# Mutating a nanobody against an HPr kinase/phosphorylase C-terminal domain-containing protein

Target sequence: MLQLHSSLIDFQGQGLMFLGPSGIGKTTQAELWNRYRDALIINGDIVFVQEKEDCFLGWGTPWHGSSPYCENASVPVKALVVLKQAPENSIRELTGFEKVTAVSNSVFYPQWLENGMELCLETLDHLLTRLPVYELRCRPDEEAVKLTEETIFH

Starting nanobody: QVQLQESGGGLVQPGGSLRLSCAASGFTVSLYGMGWFRQAPGKEREFVAASTLSGSWTNYADSVKGRFTISTDNAKNTVYLQMNSLNSGDTAVYYCAADRNFLGLGPDPEEYDYWGQGTQVTVSS

Predicted complex (target, then binder):
Amino acid sequence: MLQLHSSLIDFQGQGLMFLGPSGIGKTTQAELWNRYRDALIINGDIVFVQEKEDCFLGWGTPWHGSSPYCENASVPVKALVVLKQAPENSIRELTGFEKVTAVSNSVFYPQWLENGMELCLETLDHLLTRLPVYELRCRPDEEAVKLTEETIFH
Amino acid sequence: QVQLQESGGGLVQPGGSLRLSCAASGFTVSLYGMGWFRQAPGKEREFVAASTLSGSWTNYADSVKGRFTISTDNAKNTVYLQMNSLNSGDTAVYYCAADRNFLGLGPDPEEYDYWGQGTQVTVSS
Repeated sequence: MLQLHSSLIDFQGQGLMFLGPSGIGKTTQAELWNRYRDALIINGDIVFVQEKEDCFLGWGTPWHGSSPYCENASVPVKALVVLKQAPENSIRELTGFEKVTAVSNSVFYPQWLENGMELCLETLDHLLTRLPVYELRCRPDEEAVKLTEETIFH
Repeated sequence: QVQLQESGGGLVQPGGSLRLSCAASGFTVSLYGMGWFRQAPGKEREFVAASTLSGSWTNYADSVKGRFTISTDNAKNTVYLQMNSLNSGDTAVYYCAADRNFLGLGPDPEEYDYWGQGTQVTVSS
């Protein structure tokens, strides 16, 4: 699994991940989506991403199928959103080197497992190839949620 | 011991092509960000190209886009720079560099930990 410093929401069965440095508003953005769009918050701080043949599953914990308190702990990831604070809301899709840099800065790189780094980098490459990544420059408000929804979910 | 050794430089006419090679030892190129820089006499080192994630992601200086291609051969632990449509502005010593943080797509030479000795490319009629 790939481990990211990120929040994760489930919106209508599709996962949205919010990335950025500590204090940028990852959890706040997840709470806004919960408040204004009834999205389920899977986790506010750490997300585990599992590569599957046809999708990437986002998990709030690495423990799948554990206690009854872990219901609906995963969701297929639709997109990643890198947060920036700004007085006006805007969103754009990242490509090329910006996409790689923006996501890789949030990855926890495993050096404790034999060949763990190789597997991590392979999974990261596949994720960056198959999933869209957006930069959202925003205020913490409903307009930011609406803009993001319209861009990613139509 | 980490070592990078460039080869393939030489004299070429304008419009010509060269392929530079960077053989790596002491580390695996697929686990590092790999880059090419160049330096003309009396000038600062200039970013040329970089690749990461086994060559899946690349970045190029605007002055070489469409003419130069960075690639890797993991079996040979070697990074290449294919240089086409060369002009006199491409005359420089070319350096291979490695970033152990594997993020080496950036143009800042300060982010690269290991450097080769350089190979001279001269474009003249």

The site on this HPr kinase/phosphorylase domain protein is mostly helical, with hydrophobic residues such as Phe97, Val100, Met117 and Leu121 alongside acidic Glu118 and Asp125. All structures and binding effects here are computed predictions, not experimental measurements.

Each round mutates the template, meaning the best binder so far. Numbering is sequential along each chain and follows no antibody scheme.

## Round 1: L31Q/S56R

Binder Leu31, in CDR1, rests against target Glu118, while Ser56, in CDR2, hydrogen-bonds to target Asp125. What happens to binding with L31Q/S56R?

Prediction: It weakens, and no reliable pose emerges. Making position 31 polar may cost packing, but the two effects cannot be separated.

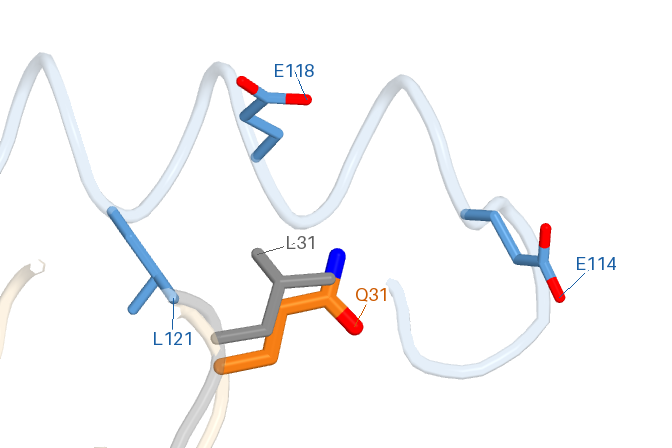
L31Q near target Glu114, Glu118 and Leu121, with the old side chain gray, the new one orange and target residues blue. Dashes in these pictures mark polar contacts in a single prediction; the discussion ignores those that don't recur across predictions.

## Round 2: L53A

Leu53, in CDR2, lies against target Leu121 and Asp125. True or false: L53A changes binding very little.

Prediction: False; binding deteriorates sharply. The binder cannot be placed with confidence, and alanine is probably too short to fill leucine's space.

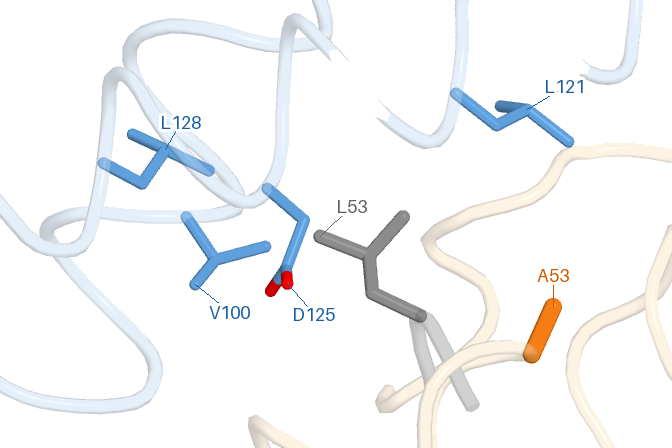
L53A beside target Leu121, Asp125 and Leu128.

## Round 3: L53I/S56R

Binder Leu53 and Ser56 both meet target Asp125, and Leu53 also touches target Leu121. Is L53I/S56R a poorer binder than the template?

Prediction: No, a better one, and it becomes the template. Both new residues contact Asp125, with Arg56 forming a salt bridge. Charge pairing plausibly helps, though neither mutation is tested alone. Suspicion for round 1 now falls on L31Q.

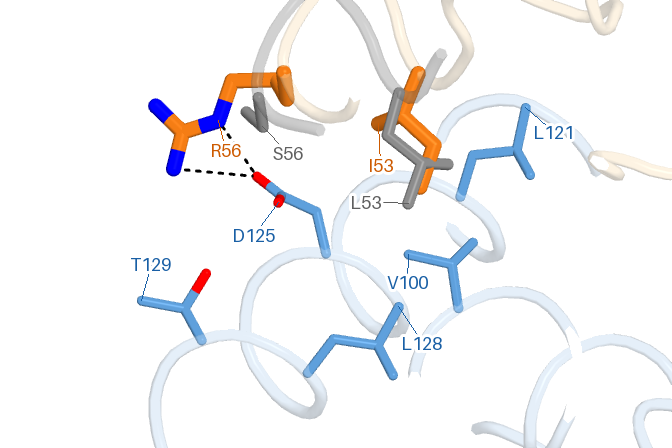
L53I/S56R with target Leu121, Asp125 and Thr129.

## Round 4: L31I/F102L

Leu31 now contacts target Met117, Glu118 and Leu121; Phe102, in CDR3, contacts target Ser104. Evaluate L31I/F102L: better binder, worse binder, or equivalent?

Prediction: Worse binder. The pose shifts, Ile31 has no stable contact, and Ile53 leaves target Asp125. Leu102 touches target Ser104 and Tyr109, while binder Ser30 and Tyr32 pick up target Glu118 and Leu121 respectively, apparently without compensating.

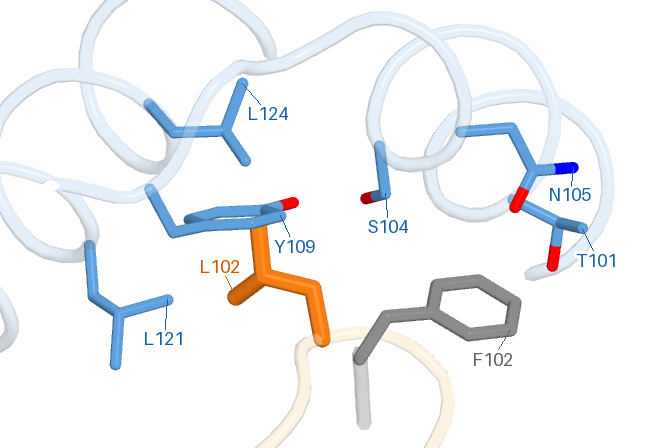
F102L among target Ser104, Tyr109 and Leu121.

## Round 5: F102L

Here only Phe102, resting on target Ser104, changes. Does F102L reduce affinity?

Prediction: No, affinity seems steady, and the template stays. Leu102 makes no lasting contact, so the ring probably contributes little. This implicates L31I in round 4, suggesting that shape matters at position 31.

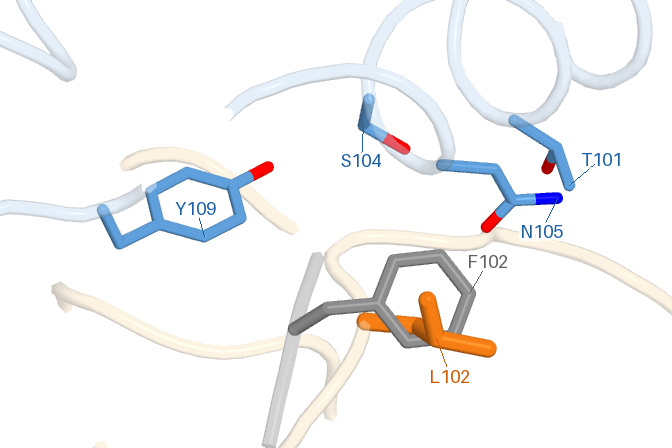
F102L near target Ser104, Asn105 and Tyr109.

## Round 6: S30R/R56S

Ser30, in CDR1, grazes target Leu121, and Arg56 pairs with target Asp125. What happens if we go with S30R/R56S?

Prediction: Binding gets much weaker, with no dependable pose. Serine cannot form a salt bridge, a likely cost, although Arg30 may also hurt.

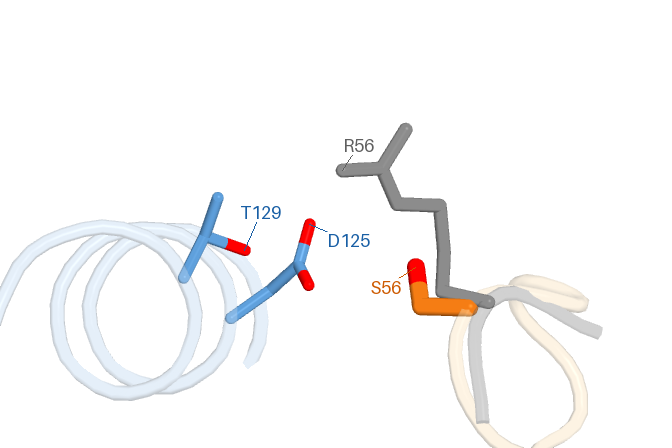
R56S near target Asp125 and Thr129, with the variant overlaid on the template's pose.

## Round 7: L31D/L105S

Leu31 sits against target Met117, Glu118 and Leu121, and CDR3's Leu105 against target Phe97. True or false: L31D/L105S hardly changes binding.

Prediction: False; binding deteriorates greatly, and the pose is uncertain. Two hydrophobic side chains turn polar, and Asp31 may repel target Glu118. Either mutation could be responsible.

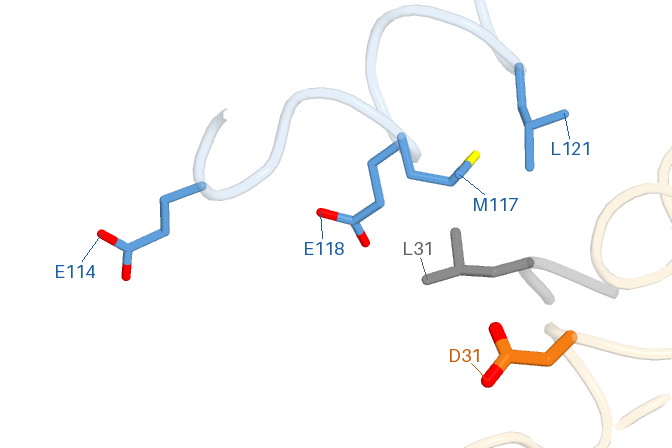
L31D beside target Met117, Glu118 and Leu121.

## Round 8: N59R

Asn59, in CDR2, touches target Phe97. Is the N59R variant a poorer binder?

Prediction: No, it is better, and N59R is carried forward. Arg59 keeps that contact, and binder Ile53 gains target Leu124. Arginine's long chain and flat, charged tip may suit the aromatic ring better.

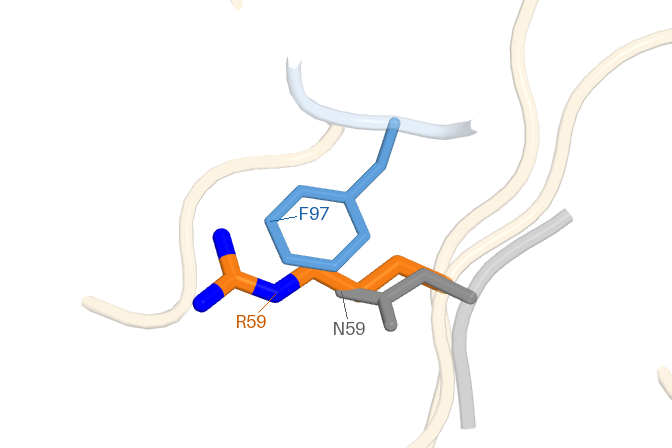
N59R beside target Phe97.

## Round 9: R56Q/F102Y

Arg56 bridges to target Asp125, while Phe102 now meets target Tyr109, Leu121 and Leu124. Evaluate R56Q/F102Y: better, worse, or equivalent?

Prediction: A far worse binder. Gln56 has no stable partner, and Tyr102 only brushes target Ser104 and Asn105. Both the lost charge pair and the lost hydrophobic packing may contribute.

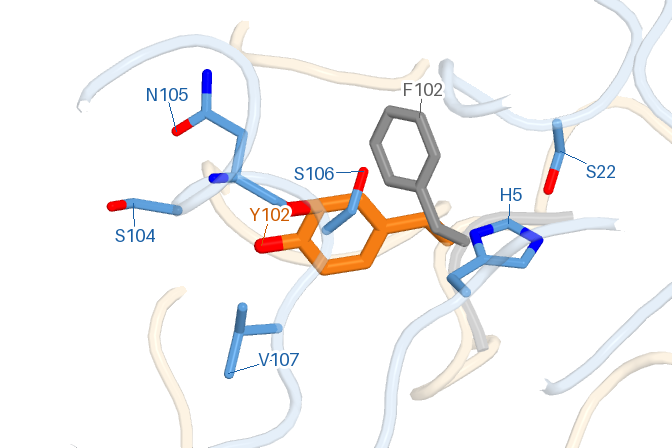
F102Y near target Ser104 and Asn105, with the template overlaid on the variant's pose.

## Round 10: S30R

Ser30 makes only glancing contact with target Leu121. Does S30R reduce affinity?

Prediction: Yes, affinity seems to decrease. Arg30 gains a salt bridge to target Glu118, so the contacts do not explain the loss. The larger drop in round 6 hints that R56S did additional harm there.

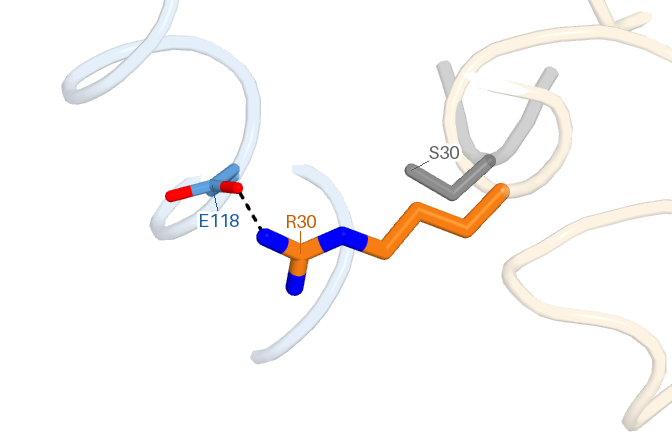
S30R beside target Glu118.

## Round 11: T28G

Thr28, in CDR1, just skims target Glu114. What happens to binding with T28G?

Prediction: It gets much weaker, and no convincing pose appears. So faint a contact hardly accounts for this; glycine may instead loosen the loop carrying Leu31.

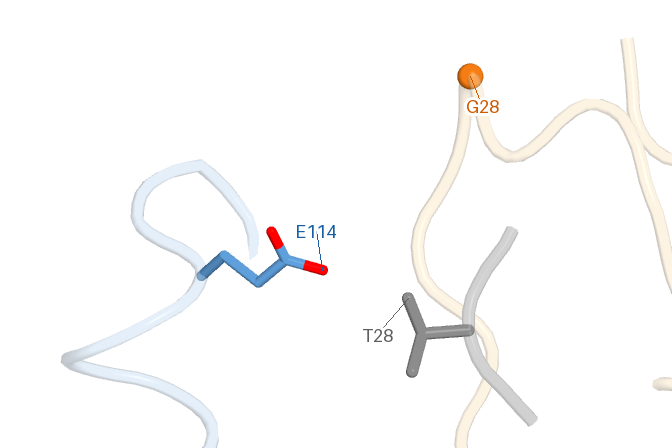
T28G near target Glu114, with the variant overlaid on the template's pose.

## Round 12: F102P

Phe102 lies against target Tyr109, Leu121 and Leu124. True or false: F102P changes binding very little.

Prediction: False; binding improves greatly, giving a new template. Pro102 contacts target Tyr109, Met117 and Leu121. Binder Leu103 gains target Val100 and Leu124, and Trp57 gains target Thr129, though Ile53 loses Leu124. Proline may hold CDR3 in a shape that seats its neighbors better.

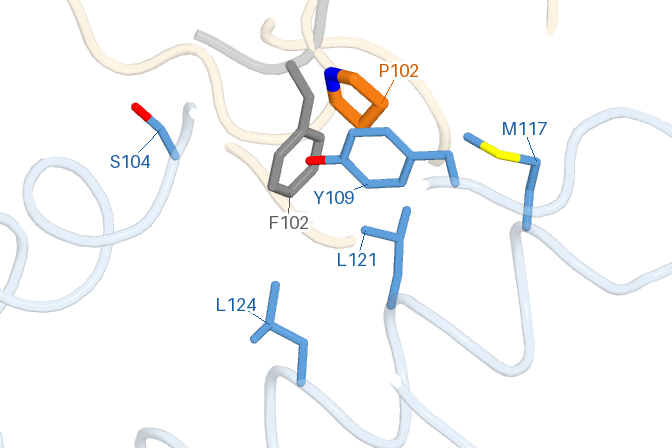
F102P among target Tyr109, Met117, Leu121 and Leu124.

## Round 13: I53F/P102G

Ile53 touches target Leu121 and Asp125; Pro102 touches target Tyr109, Met117 and Leu121. Is I53F/P102G a poorer binder?

Prediction: Yes, far poorer. Phe53 keeps both partners, but Gly102 merely grazes Met117 and Leu121. Despite some new contacts elsewhere, binder Leu31, Trp57 and Leu103 lose target Met117, Thr129 and Ser104 respectively. A floppier CDR3 is a plausible cause, though phenylalanine's bulk may matter too.

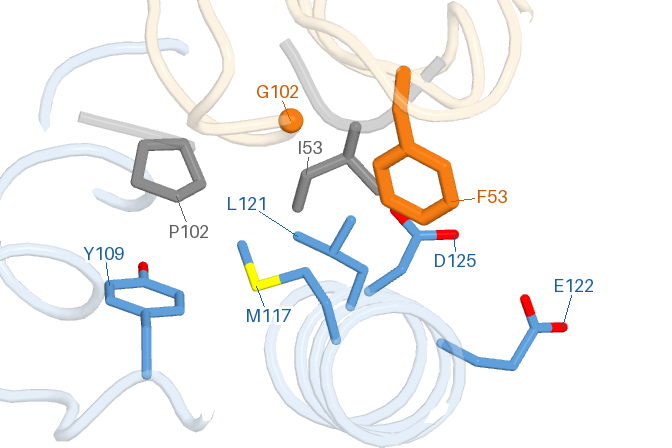
I53F/P102G with target Tyr109, Met117, Leu121 and Asp125.

## Round 14: I53L/R59N

Ile53 meets target Leu121 and Asp125, and Arg59 meets target Phe97. Evaluate I53L/R59N, which restores both starting residues: better, worse, or equivalent?

Prediction: Far worse. Both positions keep their partners and only binder Trp57's contact with target Thr129 disappears, so the contacts explain little. The result agrees with round 8 without isolating position 59.

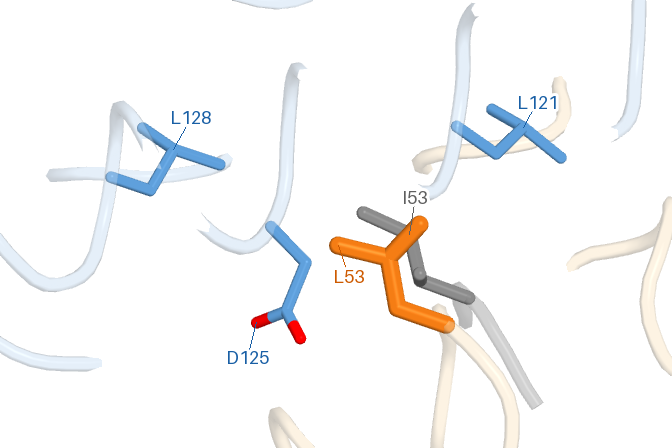
I53L beside target Leu121, Asp125 and Leu128.

## Round 15: L31A

Leu31 rests on target Met117 and Glu118. Does L31A reduce affinity?

Prediction: Yes, affinity seems to fall steeply. Ala31 scarcely reaches target Met117 and Leu121, and binder Ile53 loses Leu121. Leucine's reach probably helps seat the binder against this helix.

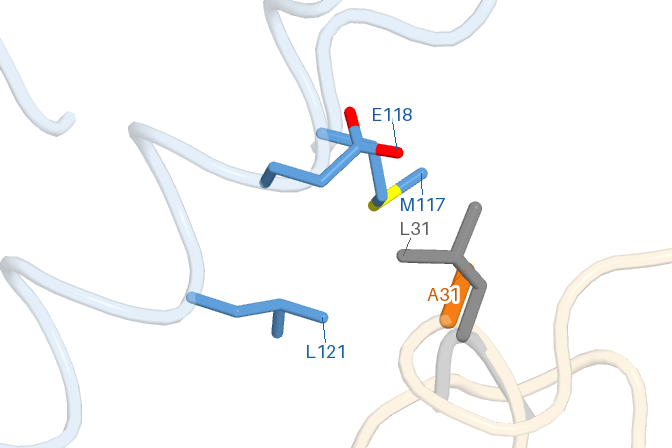
L31A near target Met117, Glu118 and Leu121.

## Round 16: V29G/R59N

Val29, in CDR1, has no consistent target contact, while Arg59 touches target Phe97. What happens if we go with V29G/R59N?

Prediction: Binding gets much weaker, with no trustworthy pose. Glycine may destabilize CDR1, and R59N undoes an earlier gain, but their shares are unknown.

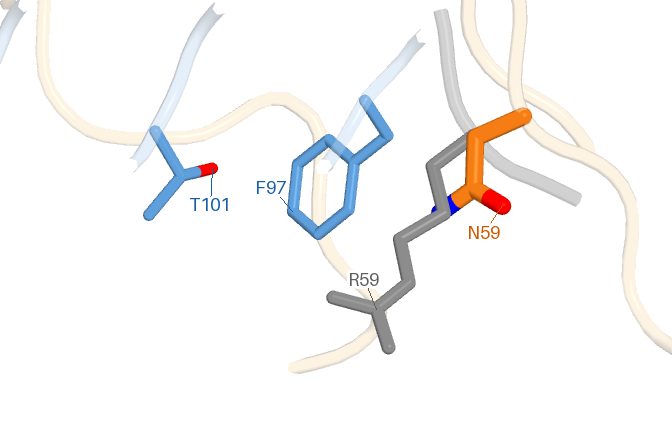
R59N near target Phe97 and Thr101.

## The resulting design

The best design comes from round 12 and carries L53I/S56R/N59R/F102P. Its interface is confidently modelled, and it is predicted to bind far better than the starting nanobody.

Final sequence: QVQLQESGGGLVQPGGSLRLSCAASGFTVSLYGMGWFRQAPGKEREFVAASTISGRWTRYADSVKGRFTISTDNAKNTVYLQMNSLNSGDTAVYYCAADRNPLGLGPDPEEYDYWGQGTQVTVSS

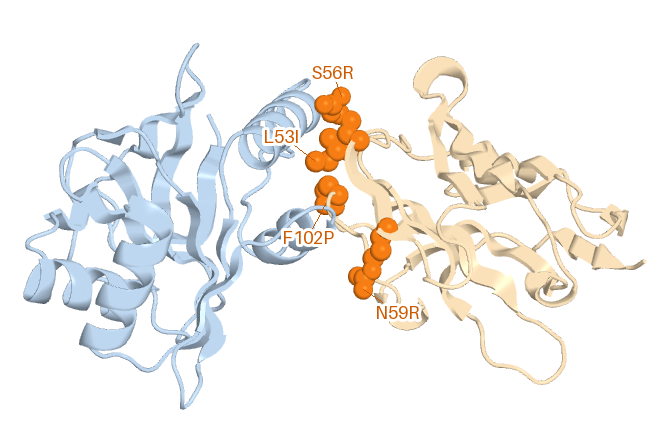
The final complex, with the target pale blue, the binder pale orange and the L53I/S56R/N59R/F102P side chains as orange spheres.

## What does this target want from a binder?

The predictions favor well-fitted hydrophobic side chains beside a specific charge pair. In CDR1, that means leucine at 31 against target Met117 and Glu118. In CDR2, it means a sizeable aliphatic residue at 53 against target Leu121, arginine at 56 facing target Asp125, and arginine at 59 on target Phe97. In CDR3, proline is favored at 102, against target Tyr109, Met117 and Leu121.

Binder Trp57, Leu103 and Leu105 cover the hydrophobic surface around target Val100, with Trp57 also hydrogen-bonding to target Asp125, though none is tested individually.

The predictions argue against shrinking positions 31 or 53 and against glycine at 28. Paired mutations also caution against polar residues at 31 or 105, glycine at 29 or 102, and removing the charge at 56. As S30R shows, an extra salt bridge does not guarantee better predicted binding.